# Fitting a helical minibinder to an XRE family regulator

How can a small protein cover a greasy patch while also satisfying the charges beside it? That is the problem posed by this site on an XRE family transcriptional regulator from Burkholderiaceae, where aromatic and aliphatic side chains lie next to arginines and acidic residues.

The target sequence, possibly one domain of the protein: MPIHYKHPPAKNLADLKAELGLTGKQMADLCWLAGDQHWRKYTNPRDPRPMSAQMLFTMMAQLELDKETLERIFERMRRAGAEFSPVPDGEQQP

The starting binder, 66 residues with two helices facing the target: SSEERLDAVIDEIVEFFMWVAEEEAAGNENIAETDPEINQRMPDLAEALAEAVRERDEQRAREARS

Co-folded model of the target and the binder:
């Protein structure tokens, strides 16, 4: 069975982070990872963890999709029982 | 309609994500990285999403011109 997906090299992921100007925590948030320590597993120069197609899609969707389409996806996930708080409701004071 | 088709693709993507999350909670935390069937499903869904979004945008552009 042919393999349709091949993960990006760790260097390419590190370059993407630099191009976006984001912290490792912010990159982890885009991938729905628990924190920077998990992001670093995918950019580790010695033994990188291969990024799954799902994780890459999660990151790219948030970067490339229009807001309406992304919100429809998030709304559907919330209806299924998921919780997403990319920006907590109360952080922006009145 | 293009809106219904977009919703259907979104449903399929969400069901896949929910299933992966359930497997990870059950202790299969690398299933999205190690199972070839799981890894192959996401590219297919991404293509379906891109097509559905394109159709939605084309439909809205036609409606805006009329």
């Amino acid at each position: 069975m042919p393999i349709h997906y091949k993960h990006p090299p760790a260097k390419n992921l590190a370059d993407l982070k630099a191009e976006l100007g984001l912290t490792g925590k912010q990159m982890a948030d885009l991938c729905w990872l628990a924190g920077d320590q998990h992001w670093r597993k995918y950019t580790n120069p010695r033994d990188p963890r291969p990024m799954s197609a799902q994780m890459l899609f999660t990151m790219m969707a948030q970067l490339e999709l229009d807001k309406e389409t992304l919100e429809r996806i998030f709304e559907r996930m919330r209806r299924a029982g998921a919780e997403f708080s990319p920006v907590p409701d109360g952080e922006q004071q009145p | 309609s293009s809106e219904e088709r977009l919703d259907a693709v979104i449903d399929e993507i969400v069901e896949f994500f929910m299933w992966v999350a359930e497997e990870e909670a059950a202790g299969n935390e690398n299933i999205a990285e190690t199972d070839p069937e799981i890894n192959q499903r996401m590219p297919d869904l991404a293509e379906a999403l891109a097509e559905a979004v394109r159709e939605r945008d084309e439909q809205r552009a036609r409606e805006a011109r009329s």

All structures and binding changes here are computed by a predictive model, not measured. Each round makes replacements in the incumbent, the best binder so far.

## Round 1

Q: Phenylalanine 16 rests against target Gln54, while glutamate 47 has no steady partner. If we change phenylalanine 16 to histidine and glutamate 47 to methionine, does predicted binding suffer?

A: No, it is predicted to improve, and both replacements stay. His16 only grazes Gln54, while Met47 meets target Ile3. The added nonpolar contact may help, though neither replacement is tested alone.

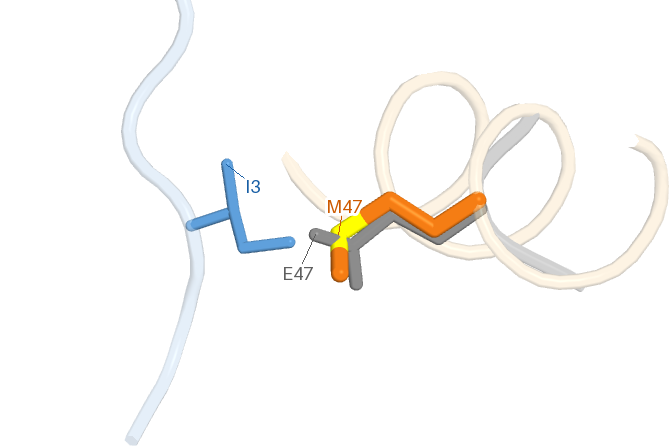
Glutamate 47 to methionine beside target Ile3, with the old side chain gray, the new one orange and the target blue. Dashes in these pictures mark polar contacts in a single prediction; the text follows the consensus of the predictions, so the two can differ.

## Round 2

Q: Valine 20 lies against target Gln54. Is the valine 20 to glutamate variant predicted to be the better binder?

A: No, it is predicted to be far worse. Glu20 still touches Gln54, but binder Phe17 loses target Trp32. A charge may be costly where valine offered a compact nonpolar surface.

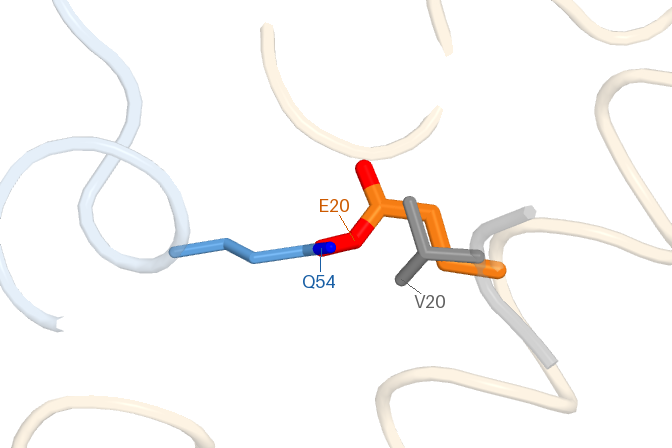
Valine 20 to glutamate beside target Gln54.

## Round 3

Q: Leucine 6 touches target Arg72, and isoleucine 10 touches target Ile73 and Arg76. Is changing leucine 6 to valine and isoleucine 10 to valine neutral for binding?

A: No, it is predicted to be highly detrimental. The binder cannot be placed reliably, so its new contacts are unknown. Shortening both side chains plausibly leaves too little packing.

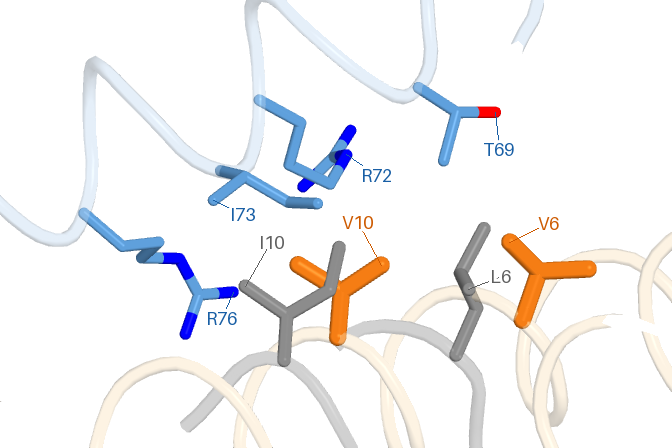
Leucine 6 to valine and isoleucine 10 to valine, with target Thr69, Arg72, Ile73 and Arg76.

## Round 4

Q: Glutamate 15 brushes target Arg76, and alanine 46 sits against target Phe57. If we change glutamate 15 to arginine and alanine 46 to valine, does binding suffer?

A: Yes, modelled binding suffers badly. Arg15 finds no steady partner, and Val46 still meets Phe57. Despite gains elsewhere, binder Phe17 loses target Trp32 and Met77, and binder Val20 loses target Gln54. Valine may crowd the interface, though the charge reversal could also matter.

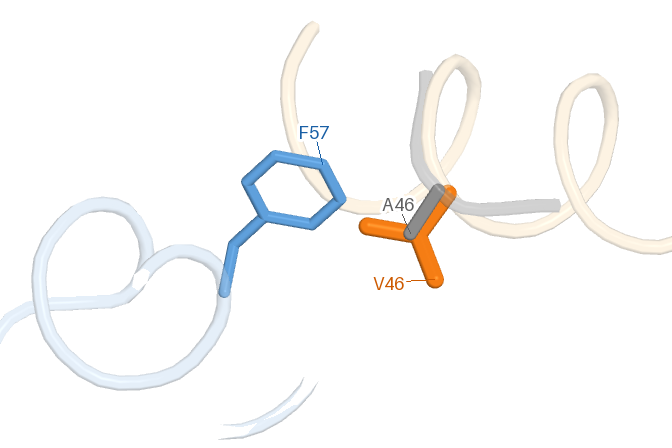
Alanine 46 to valine beside target Phe57.

## Round 5

Q: Leucine 6 leans on target Arg72, and valine 20 on target Gln54. Does changing leucine 6 to glutamate and valine 20 to glutamine give a better predicted binder?

A: No, a far worse one. Glu6 forms a hydrogen bond to target Thr69 and a salt bridge to Arg72, while binder Glu3 loses its own bridge there. Gln20 keeps touching Gln54. Trading salt bridges may not repay making two nonpolar positions polar.

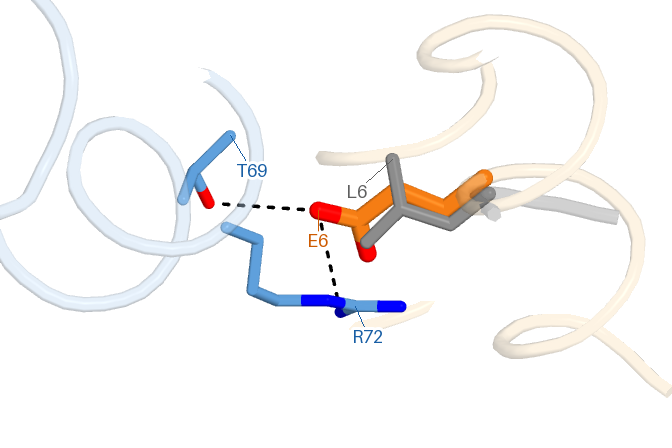
Leucine 6 to glutamate with target Thr69 and Arg72.

## Round 6

Q: Isoleucine 10 nestles against target Ile73 and Arg76. Is isoleucine 10 to leucine a neutral change?

A: No, predicted binding falls sharply. Leu10 keeps both partners and adds target Arg72, while binder Asp7 gains a salt bridge to Arg76. These contacts do not explain the loss, though isoleucine's particular shape may matter.

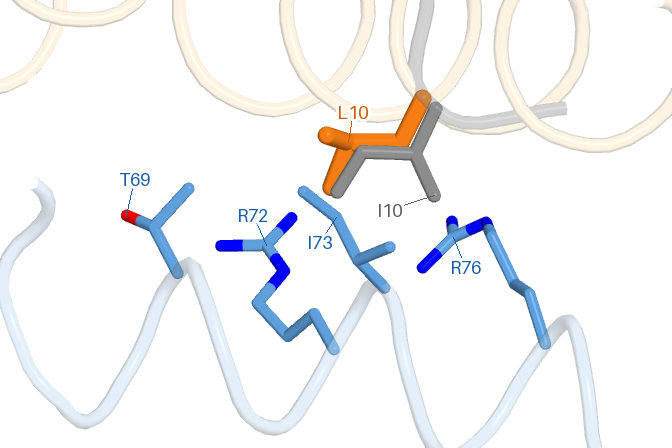
Isoleucine 10 to leucine among target Thr69, Arg72, Ile73 and Arg76.

## Round 7

Q: Glutamine 40 touches target Ile3 and hydrogen-bonds to its backbone. Arginine 60 pairs with target Glu68, near the like charge of target Arg72. If we change glutamine 40 to isoleucine and arginine 60 to lysine, does binding suffer?

A: Yes, severely, according to the prediction. Ile40 only skims target Ile3 and His4, Lys60 keeps the salt bridge, and binder Phe17 loses target Trp32. The branched isoleucine may fit poorly, but either replacement could be responsible.

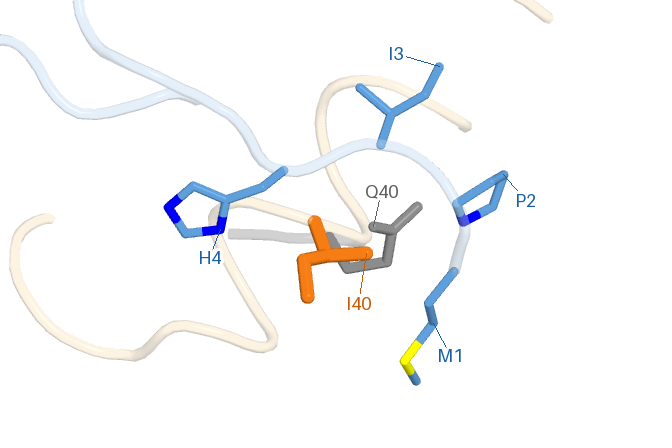
Glutamine 40 to isoleucine near target Ile3 and His4.

## Round 8

Q: Proline 43, in the second helix, contacts target Ile3, Tyr5 and Ala53. Is the proline 43 to valine variant predicted to bind better?

A: Yes, and it becomes the incumbent. Val43 rests on Tyr5, and binder Asn39 gains packing against Ala53. Valine restores the backbone hydrogen-bond donor that proline lacks, which may help the helix settle.

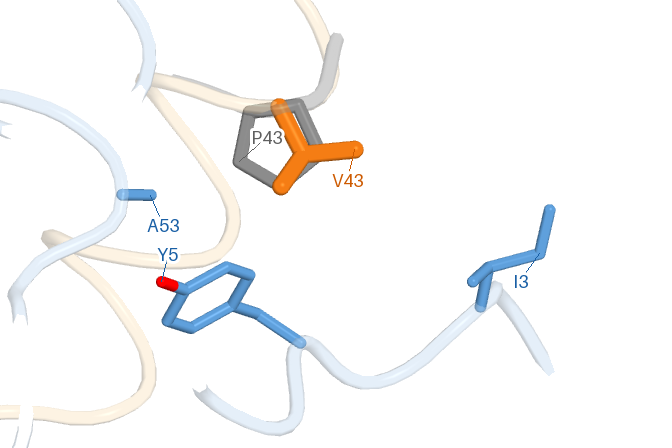
Proline 43 to valine with target Ile3, Tyr5 and Ala53.

## Round 9

Q: Isoleucine 13 and alanine 46 meet target Phe57 from different helices. Is changing isoleucine 13 to valine and alanine 46 to glutamate neutral?

A: No, it is computed to be very harmful. Both new residues still touch Phe57. A larger, charged group beside that ring is a likely cost, and the shorter valine may add to it.

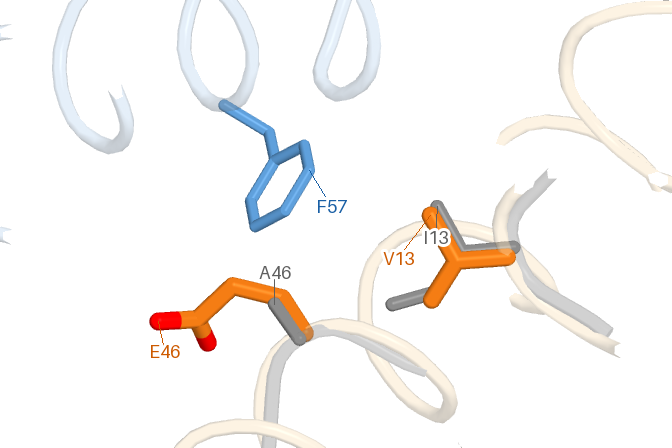
Isoleucine 13 to valine and alanine 46 to glutamate around target Phe57.

## Round 10

Q: Arginine 56 forms a salt bridge with target Asp66 and a hydrogen bond with target Thr69, but lies near target Arg72. If we change arginine 56 to leucine, does binding suffer?

A: Yes, predicted binding drops steeply. Leu56 makes no lasting contact, suggesting that arginine's polar interactions outweigh any repulsion from Arg72.

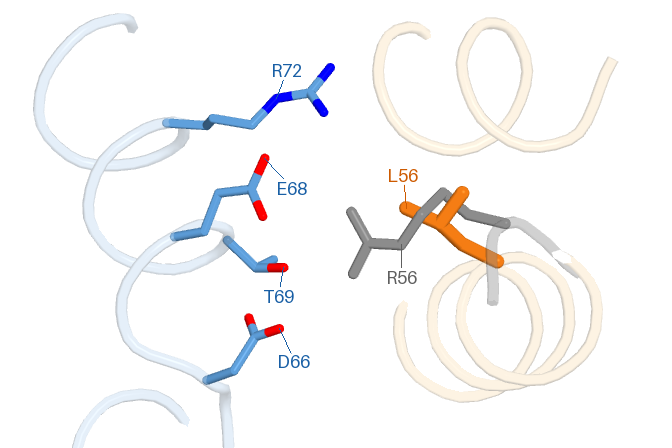
Arginine 56 to leucine with target Asp66, Glu68, Thr69 and Arg72.

## Round 11

Q: Valine 20 contacts target Gln54. Is the valine 20 to phenylalanine variant predicted to be the better binder?

A: No, it is predicted to be worse. The larger ring hardly meets Gln54. Together with the earlier variants here, this suggests a preference for something both compact and nonpolar.

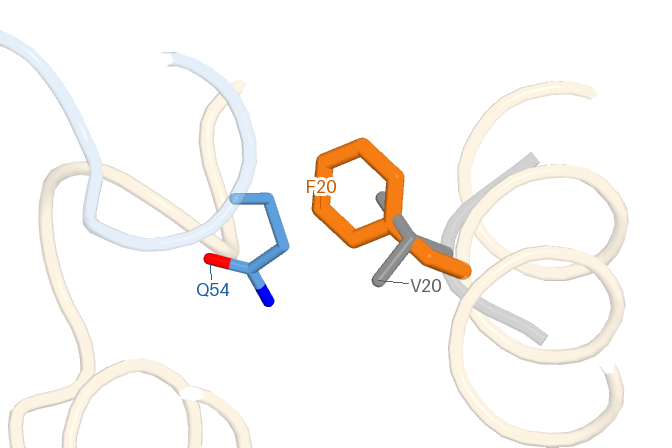
Valine 20 to phenylalanine beside target Gln54.

## Round 12

Q: Glutamine 40 hydrogen-bonds to the backbone of target Ile3, while aspartate 44 has no regular partner. Is changing glutamine 40 to alanine and aspartate 44 to glutamate neutral?

A: No, it is predicted to be beneficial, and both join the incumbent. Ala40 and Glu44 each lie against Ile3. Binder Glu33 gains target Pro50 but loses its hydrogen bond to target Tyr42, and binder Phe17 loses target Met77. Packing around Ile3 may outweigh the losses, though the credit cannot be divided.

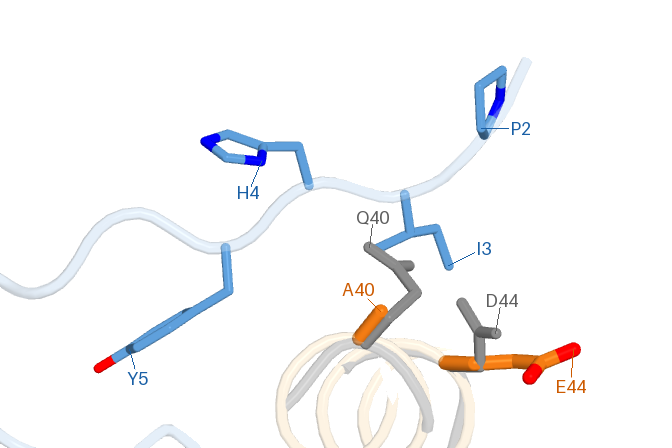
Glutamine 40 to alanine and aspartate 44 to glutamate near target Ile3, His4 and Tyr5.

## Round 13

Q: Alanine 32, in the loop, grazes target Ser52 and Gln54, while leucine 49 sits on target Phe57 and Leu65. If we change alanine 32 to methionine and leucine 49 to phenylalanine, does binding suffer?

A: Yes, it is expected to weaken. Met32 stays marginal, Phe49 additionally reaches target Thr69 and Ile73, and binder Val20 touches Gln54 again. Binder Glu33 loses target Pro50, but the contacts offer no clear explanation.

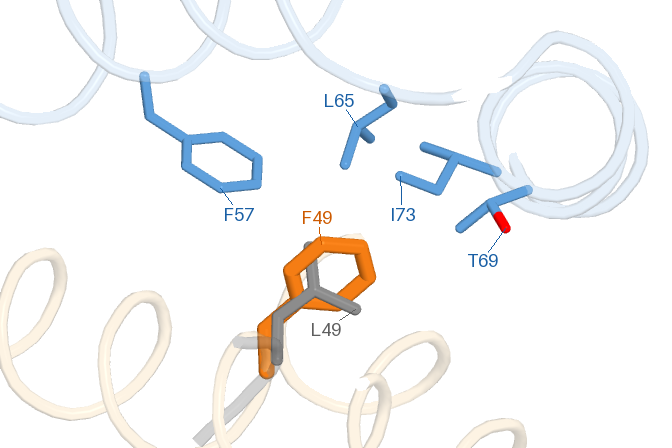
Leucine 49 to phenylalanine among target Phe57, Leu65, Thr69 and Ile73.

## Round 14

Q: Glutamate 3 pairs with target Arg72, and valine 53 lightly touches target Asp66 and Thr69. Does changing glutamate 3 to tryptophan and valine 53 to lysine give a better predicted binder?

A: No, a much worse one, with no trustworthy arrangement on the target. Removing an acid and adding a positive charge near Arg72 may upset the charge balance.

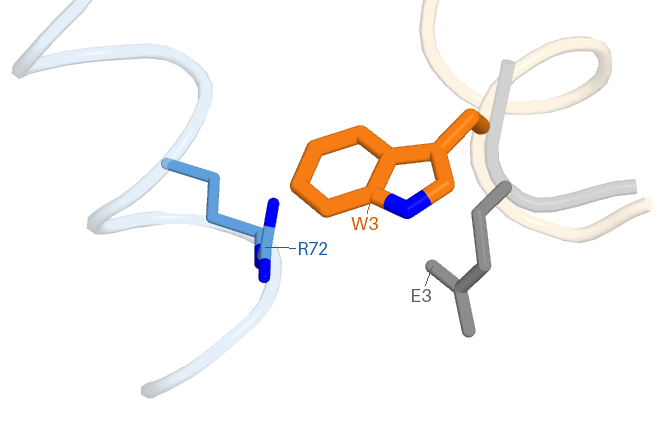
Glutamate 3 to tryptophan beside target Arg72.

## Round 15

Q: Aspartate 7 forms a salt bridge with target Arg72, and leucine 49 contacts target Phe57 and Leu65. Is changing aspartate 7 to tryptophan and leucine 49 to tryptophan neutral?

A: No, the predicted damage is large. Trp7 lies against target Arg72 and Arg76, and Trp49 keeps leucine's partners. Binder Glu3 loses its bridge to Arg72, and binder Leu6 and Ile10 lose their arginine packing. The bulky rings may displace the first helix.

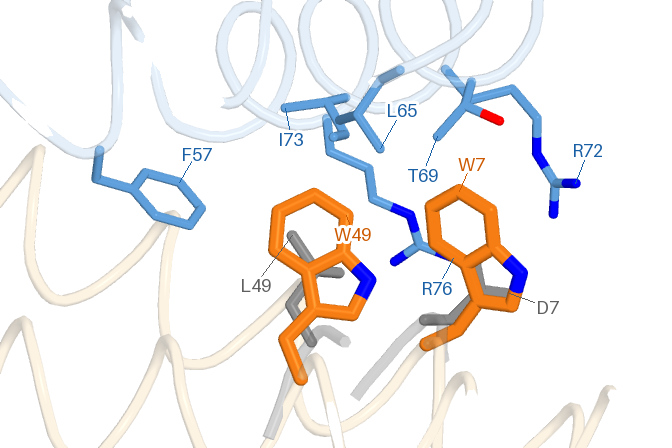
Aspartate 7 to tryptophan and leucine 49 to tryptophan, with target Phe57, Leu65, Arg72 and Arg76.

## Round 16

Q: Asparagine 39 touches target Tyr5 and Ala53, hydrogen-bonding to the latter's backbone. Valine 53 brushes target Asp66 and Thr69. If we change asparagine 39 to tyrosine and valine 53 to threonine, does binding suffer?

A: Yes, modelled binding suffers greatly. Tyr39 contacts target His4 and Tyr5, while binder Thr53 skims Thr69. Despite gains elsewhere, binder Glu33 and Ala40 lose packing with target Arg49 and Ile3, respectively. The missing backbone hydrogen bond is one plausible cause.

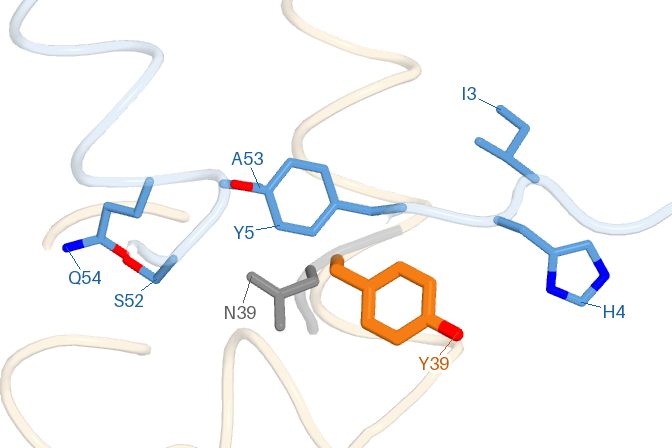
Asparagine 39 to tyrosine with target His4, Tyr5 and Ala53.

## What this target wants

The best design is the incumbent from round 12, carrying His16, Ala40, Val43, Glu44 and Met47. It is predicted to bind far better than the start, with a confidently modelled interface.

Its sequence: SSEERLDAVIDEIVEHFMWVAEEEAAGNENIAETDPEINARMVELAMALAEAVRERDEQRAREARS

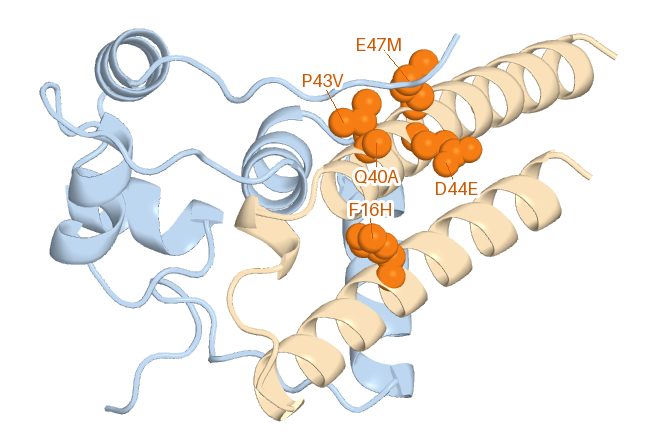
The final complex, with the target pale blue, the binder pale orange and side chains that differ from the start as orange spheres.

The predictions favor a nonpolar core, with binder Ile13, Phe17, Met42, Ala46 and Leu49 around target Phe57, and binder Ile10 against target Ile73. Beside it, they favor matched charges: binder Glu3, Asp7 and Asp11 face target Arg72 or Arg76, binder Glu33 faces target Arg49, and binder Arg56 and Arg60 face target Asp66 and Glu68. Binder Asn39 supplies an amide for the target backbone. Every improving round alters the second helix near target Ile3 and Tyr5, where binder Ala40, Val43 and Glu44 finally pack.

The predictions disfavor leucine at binder positions 10 and 56, and an acid or large ring at 20. Paired replacements also suggest, less certainly, keeping leucine at 6 and the acids at 3 and 7, and avoiding extra bulk at 39, 46 and 49.